Biochemist: The target is the pentacotripeptide-repeat region of a PRORP domain-containing protein from Asparagus officinalis: MAELSRDLDELNLKPDACTYNILIRSAKSIDCALNLFDEMLERGIEPSIVTFGTLISALCNNSKLDEAFKLKEEMPRLYNIEPNAFVYAALIKALCKSGKLEEALSLRREISGLDSAVYSTLIRALFTDERV

The starting minibinder, our initial template, is: SFVEEYAKFLSKRKLERLEKFLDELKEEDEDLYRQIIAMLIFAGNDEKALMEILQAAIKKDRKNAKVYEKVYRIIFG

The predicted pose of the binder on its target:
Amino acid sequence: MAELSRDLDELNLKPDACTYNILIRSAKSIDCALNLFDEMLERGIEPSIVTFGTLISALCNNSKLDEAFKLKEEMPRLYNIEPNAFVYAALIKALCKSGKLEEALSLRREISGLDSAVYSTLIRALFTDERV
Amino acid sequence: SFVEEYAKFLSKRKLERLEKFLDELKEEDEDLYRQIIAMLIFAGNDEKALMEILQAAIKKDRKNAKVYEKVYRIIFG
Repeated sequence: MAELSRDLDELNLKPDACTYNILIRSAKSIDCALNLFDEMLERGIEPSIVTFGTLISALCNNSKLDEAFKLKEEMPRLYNIEPNAFVYAALIKALCKSGKLEEALSLRREISGLDSAVYSTLIRALFTDERV
Repeated sequence: SFVEEYAKFLSKRKLERLEKFLDELKEEDEDLYRQIIAMLIFAGNDEKALMEILQAAIKKDRKNAKVYEKVYRIIFG
């Protein structure tokens, strides 16, 4: 991954957040995804809601729930980005898989307002298997 | 019970049937049991939301569709 970033620099191509979101989603391991995130920050490229959704889902799928919650907490504090329904769905799903049902219910209560767009996002998160 | 917390709109009879089915499912397929609990939590006691989530599950997760259909019949049948 650092090799790809160096190659892009040599060709005078400047990656943006969309570029990094694609790379992070395509990463072959969670460690690679996290290194790409660190590189994104080092290059001064601001993460987006898609960046965090991808990373949090990947962390949940790799049994790194504590790191996923740390990132969810940092979203508003460090990046001024509010977690969306996809982020909440990924965390609730992971809590349920770990048997932490009361925590999942408590987290669900943080979600305000449910309309059809929110339902579509929640459904997609329930049946999406993010491979990172 | 936590099932009662997630599905307060159910009659007592339907709640008992659902709890019995889910207890049996937990012994057979704990991962699928937890998936269904997550769906109940996502629905947040909204009957329409749960209907939409279950219908989507039946379409998108064909491997487990019969289990989702059974849950749907208990709740909405």

Where do they meet?

Structural biologist: The binder ends at residue 77, so higher numbers belong to the target. Binder helix 3 covers a largely nonpolar surface including I92, C96, L101 and L126. Helix 4 lies along Y119, I123 and F127, while helix 1 reaches L101, L105 and R109. All structures and binding effects here are model predictions, and experiments might disagree.

Biochemist: Does Q35F+A38V improve binding?

Structural biologist: No, predicted binding is worse. Q35 hydrogen-bonds to the L126 backbone, which a phenylalanine side chain cannot do, and A38 sits against C96. The mutant has no reliable pose, so its contacts are unknown.

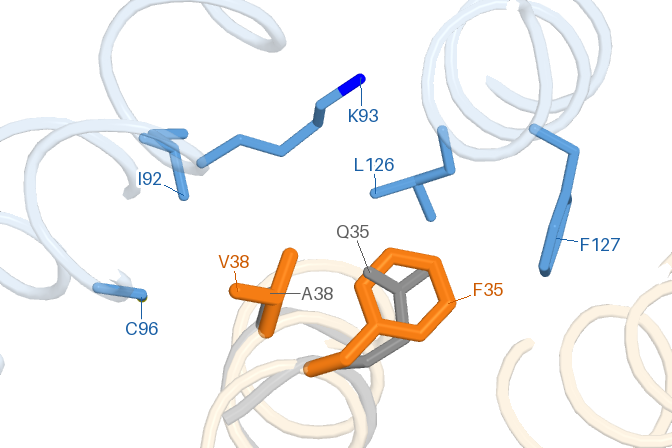
Q35F+A38V near target I92, K93, C96, L126 and F127, with old side chains gray, new ones orange and target residues blue. In every panel, a dashed line is a polar contact in that particular model; a bond that most other predictions lack is treated as absent in the text.

Biochemist: Does F42L+A49L bind more tightly than the template?

Structural biologist: Yes, far more tightly in the prediction, and it becomes the template. In helix 3, L42 gives up I92 but keeps A89, L122, L126 and the backbone hydrogen bond to R108. In helix 4, A49 touched only Y119; L49 adds L122 and a backbone hydrogen bond to Y119. Leucine plausibly fills space alanine left empty, though the replacements share the credit.

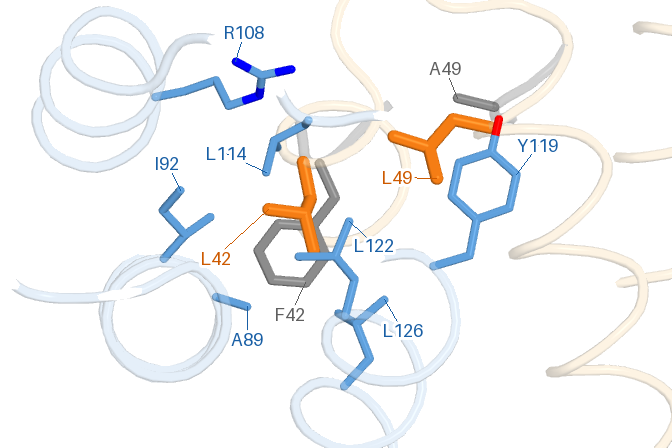
F42L+A49L among target A89, I92, R108, Y119, L122 and L126.

Biochemist: How does L42M+K48W change affinity?

Structural biologist: It probably lowers it. M42 regains I92, and W48 rests against Y119, which the lysine only grazed. However, M39 loses L126, so the longer methionine may unsettle neighboring packing.

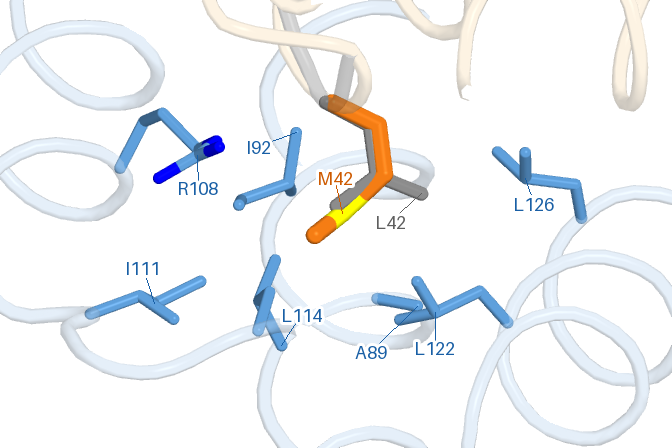
L42M beside target A89, I92, R108, L122 and L126.

Biochemist: Is F2K+I41S good or bad news for binding?

Structural biologist: Very bad news, computationally, with no dependable pose. F2 in helix 1 touches L105, while I41 in helix 3 covers A104, L105 and R108. Charged lysine and small, polar serine presumably cover that nonpolar patch poorly.

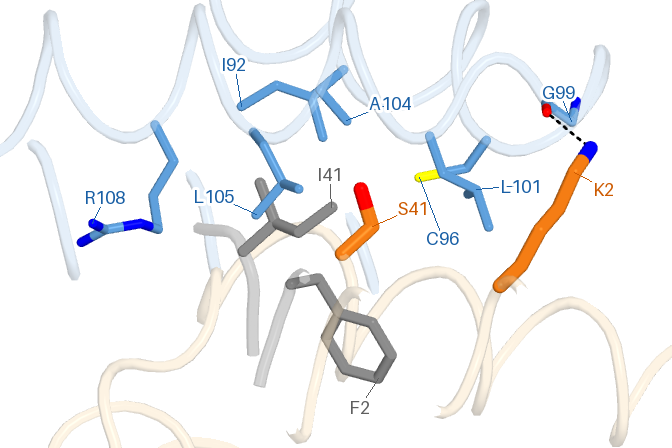
F2K+I41S near target L101, A104, L105 and R108.

Biochemist: Does F2W+A57I improve binding?

Structural biologist: No, modelled binding is much worse. W2 only brushes L105, while I57 in helix 4 still meets F127. The binder shifts, losing the E5 salt bridge to R109 and the hold of Q35 and M39 on L126. The added bulk may not fit the original arrangement.

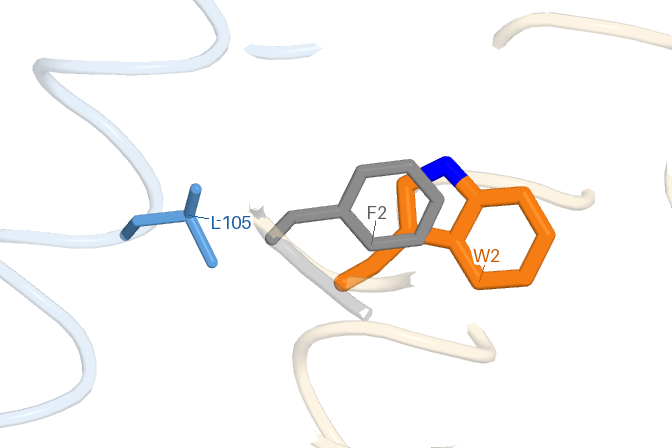
F2W beside target L105.

Biochemist: Does A38L+L49V bind more tightly than the template?

Structural biologist: No, far less tightly, by prediction. L38 reaches beyond C96 to I92, K93 and L126, but R34 loses its packing against C96 and K97, and Q35 its hydrogen bond. The shorter V49 loses L122 and the backbone bond to Y119. I suspect crowding at 38 and a gap at 49.

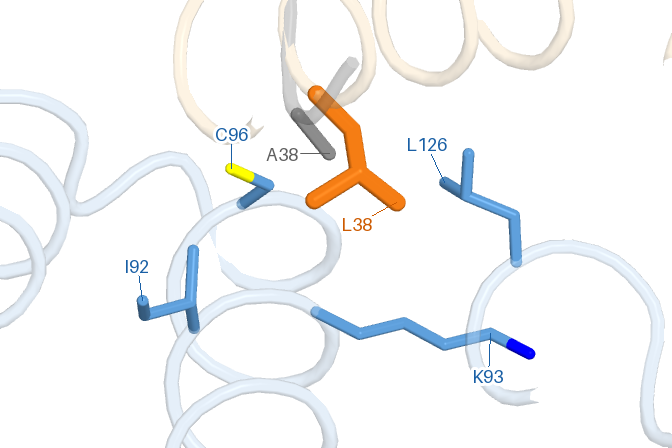
A38L among target I92, K93, C96 and L126.

Biochemist: How does R34I+A57L change affinity?

Structural biologist: It probably lowers it sharply. I34 touches C96 and K97 but lacks arginine's hydrogen bond to the K97 backbone. L57 keeps F127, yet the binder moves, and I37, A38 and M39 lose their partners. Both enlargements at 57 accompany a shift, hinting that room there is limited.

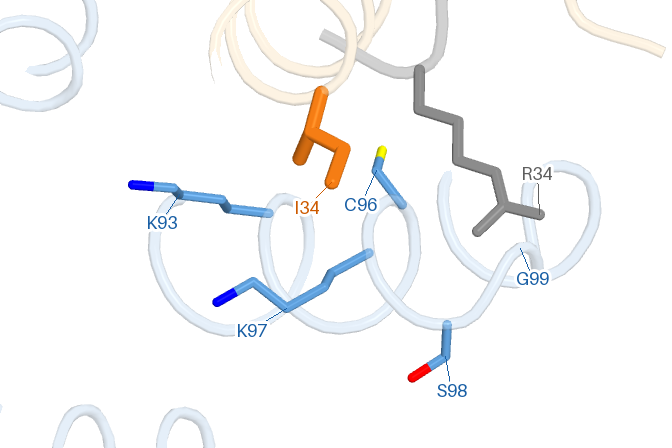
R34I near target K93, C96 and K97.

Biochemist: What does A38E+L49A mean for binding?

Structural biologist: A large predicted loss. E38 touches K93 and C96 without forming a salt bridge, and A49 trades Y119 and L122 for a faint contact with S120. The binder repositions, and Q35, M39 and L42 let go of L126. Crowding a charge into the interface while removing nonpolar bulk could explain that.

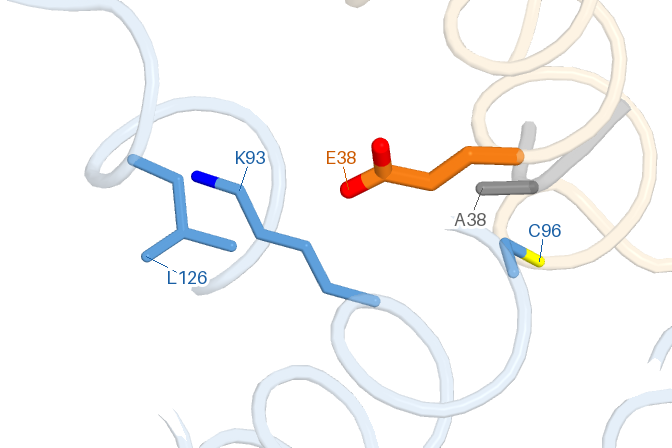
A38E beside target K93, C96 and L126.

Biochemist: Does G44V+L49I improve binding?

Structural biologist: No, it is predicted to be much worse, and no convincing pose emerges. G44, in the loop after helix 3, skims R108, and L49 contacts Y119 and L122. Both new residues branch next to the backbone, which might strain the loop or spoil the fit at 49.

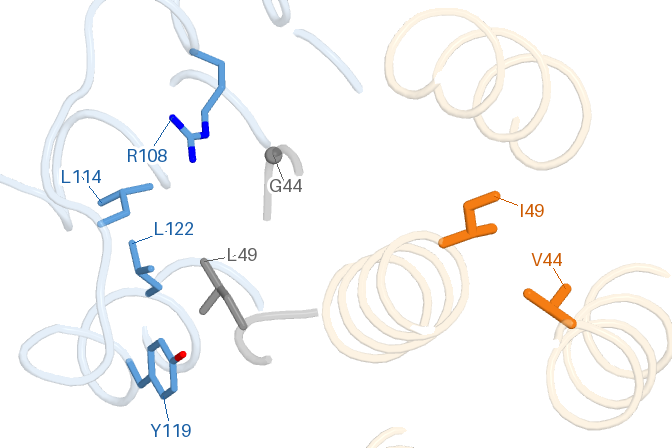
G44V+L49I laid onto the earlier design's pose, with target R108, L114, Y119 and L122.

Biochemist: Does L42M+K60E bind more tightly than the template?

Structural biologist: No, less tightly in the model. K60 in helix 4 lies against I123 and F127, whereas the shorter, acidic E60 makes no lasting contact. Again M42 gains I92 while M39 loses L126, which casts suspicion on methionine without isolating it.

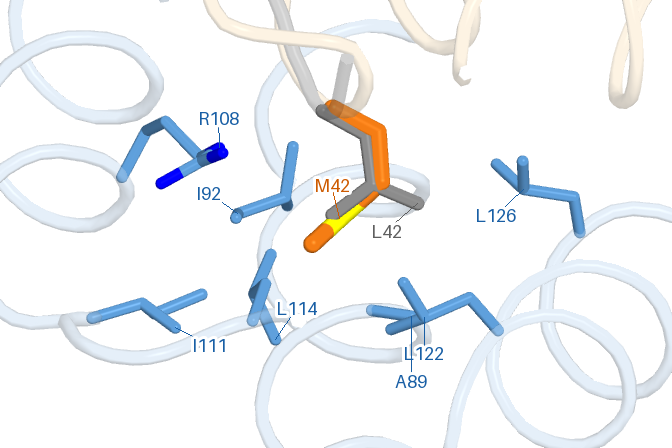
L42M among target A89, I92, R108, L122 and L126.

Biochemist: How does Y6V+A38V change affinity?

Structural biologist: It probably leaves it about unchanged, so the template stays. In helix 1, V6 keeps little of tyrosine's contact with L105, while V38 still meets C96. R34 loses C96 and K97, perhaps offset by new contacts from A43, D46 and A56. Valine seems tolerable at 38, pointing to Q35F in the earlier pairing, though that template differed.

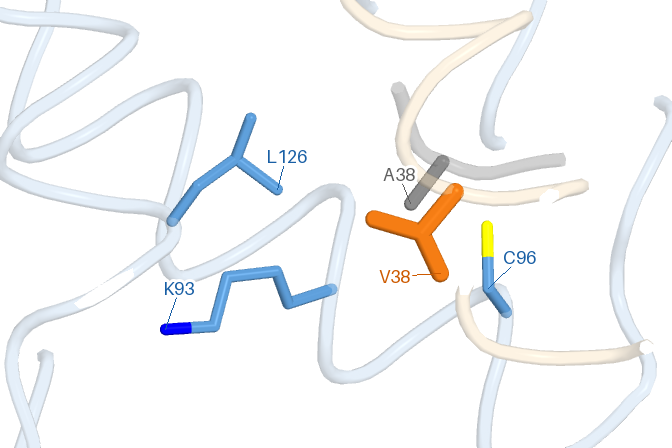
A38V near target K93, C96 and L126.

Biochemist: Is M39I+K60M good or bad news for binding?

Structural biologist: Bad news, the prediction says. M39 spans L126 and F127, but I39 keeps only L126. Likewise, M60 keeps I123 and loses F127. Leaving that aromatic ring less covered is a plausible cost.

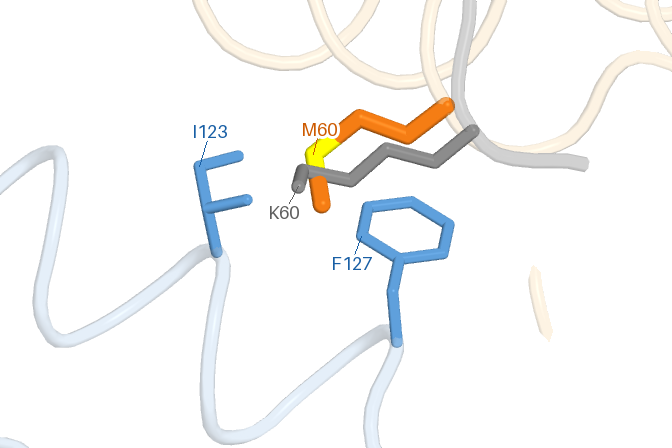
K60M beside target I123 and F127.

Biochemist: Does F2I+I53L improve binding?

Structural biologist: Yes, predicted binding improves, and this becomes the template. Position 2 moves from L105 to L101. In helix 4, I53 touched L126, and L53 reaches I123 as well. Leucine suits helices and may fit this nonpolar surface better, but either replacement could be responsible.

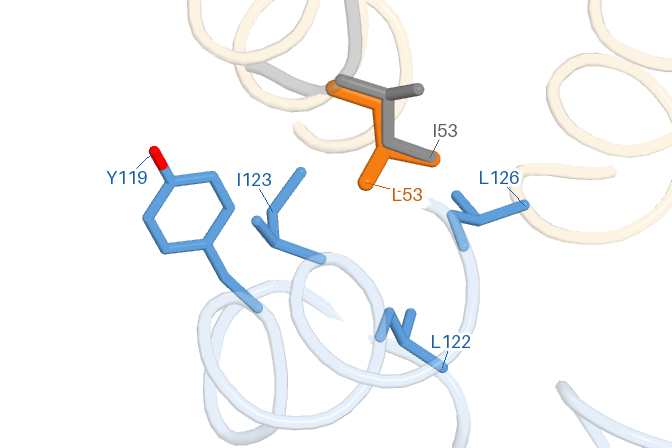
I53L among target Y119, L122, I123 and L126.

Biochemist: Does L49D+E52D bind more tightly than the template?

Structural biologist: No, it is expected to bind far less tightly. In this template L49 contacts D115 and L122, and E52, also in helix 4, contacts Y119. In a shifted pose, D49 hydrogen-bonds to S120 and D52 forms a salt bridge with R124, while Q35 and M39 lose L126 and I37 loses L101. The polar gains apparently cannot repay the lost packing.

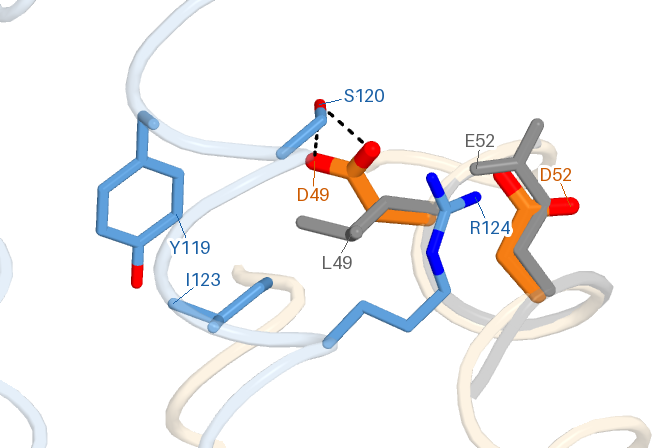
L49D+E52D with the old binder laid onto the new pose, near target Y119, S120, I123 and R124.

Biochemist: How does Q35N+L49I change affinity?

Structural biologist: It probably lowers it greatly. The shorter N35 loses the L126 backbone bond and merely grazes K93 and K97. I49 keeps D115 but misses L122, suggesting that shape matters as well as hydrophobicity. I37 and I41 also shed contacts, despite a new salt bridge from D31 to K97.

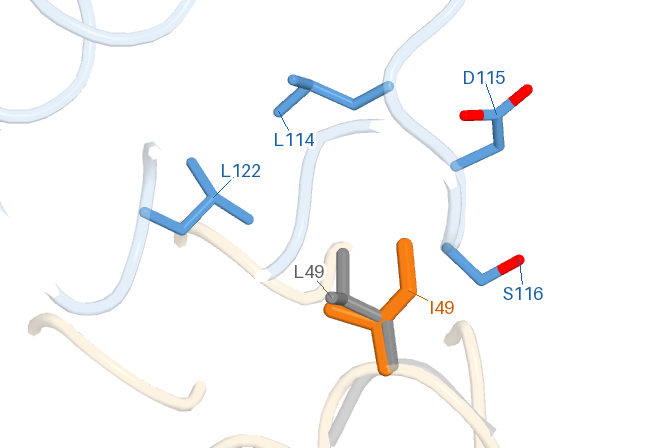
L49I near target L114, D115, S116 and L122.

Biochemist: What does R34M+E52R mean for binding?

Structural biologist: Weaker predicted binding. M34 keeps C96 and K97 but cannot make arginine's hydrogen bond. R52 touches Y119 just as glutamate did, and L53 loses L126. Either loss, or the reversed charge at 52, might matter.

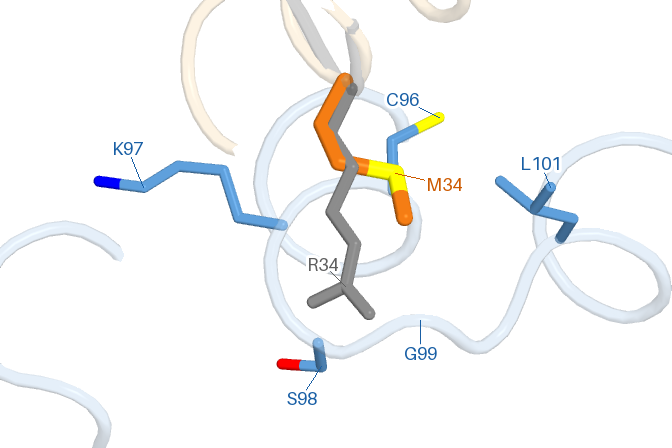
R34M beside target C96, K97 and L101.

Biochemist: Does I37M+E52D improve binding?

Structural biologist: Yes, in the prediction, and both replacements are kept. In helix 3, M37 preserves the L101 contact, and Y33 joins it as I2 withdraws. D52 keeps Y119 and adds a hydrogen bond to S116, which its shorter side chain may reach more neatly. L53 trades L126 for Y119 and L122. With L49 present, D52 is accommodated, implicating L49D in the earlier loss.

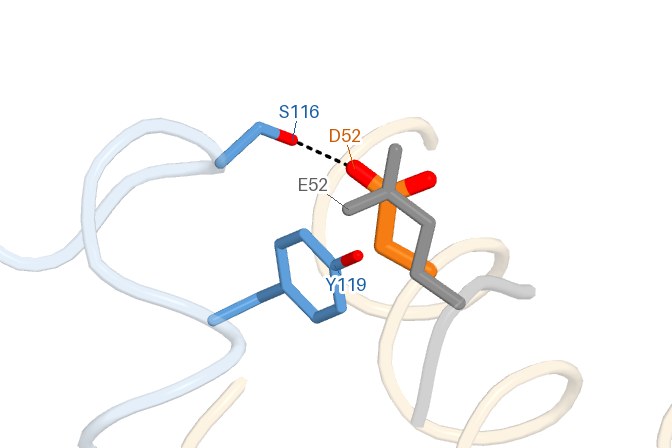
E52D beside target S116 and Y119.

Biochemist: Which design is best overall?

Structural biologist: That one, carrying F2I+I37M+F42L+A49L+E52D+I53L. It has a confidently modelled interface and far better predicted binding than the start: SIVEEYAKFLSKRKLERLEKFLDELKEEDEDLYRQIMAMLILAGNDEKLLMDLLQAAIKKDRKNAKVYEKVYRIIFG

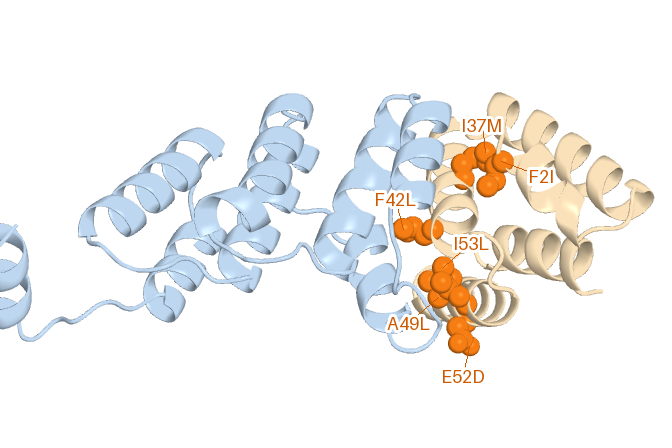
The final complex, with the target pale blue, the binder pale orange and side chains that differ from the start as orange spheres.

Biochemist: So what does this target want from a binder?

Structural biologist: The predictions favor well-fitted nonpolar side chains on helices 3 and 4, though paired replacements make individual preferences tentative. That means leucine at 42 against A89, I92 and L126, leucines at 49 and 53 around Y119 and L122, I41 over A104 and L105, and methionines at 37 and 39 against L101 and L126. Small residues suit 38, facing C96, and 57, facing F127, which the long stem of K60 also covers.

Around that core, they favor Q35 bonding to the L126 backbone, D52 to S116, and E5 pairing with R109. R34's bond to K97 may help, though one mutant loses it at no net predicted cost. They argue against shrinking, charging or beta-branching position 49, adding much bulk at 38 or 57, methionine at 42, and polar residues over the L105 patch. Above all, avoid gaining local contacts at the expense of helix 3's hold on L126.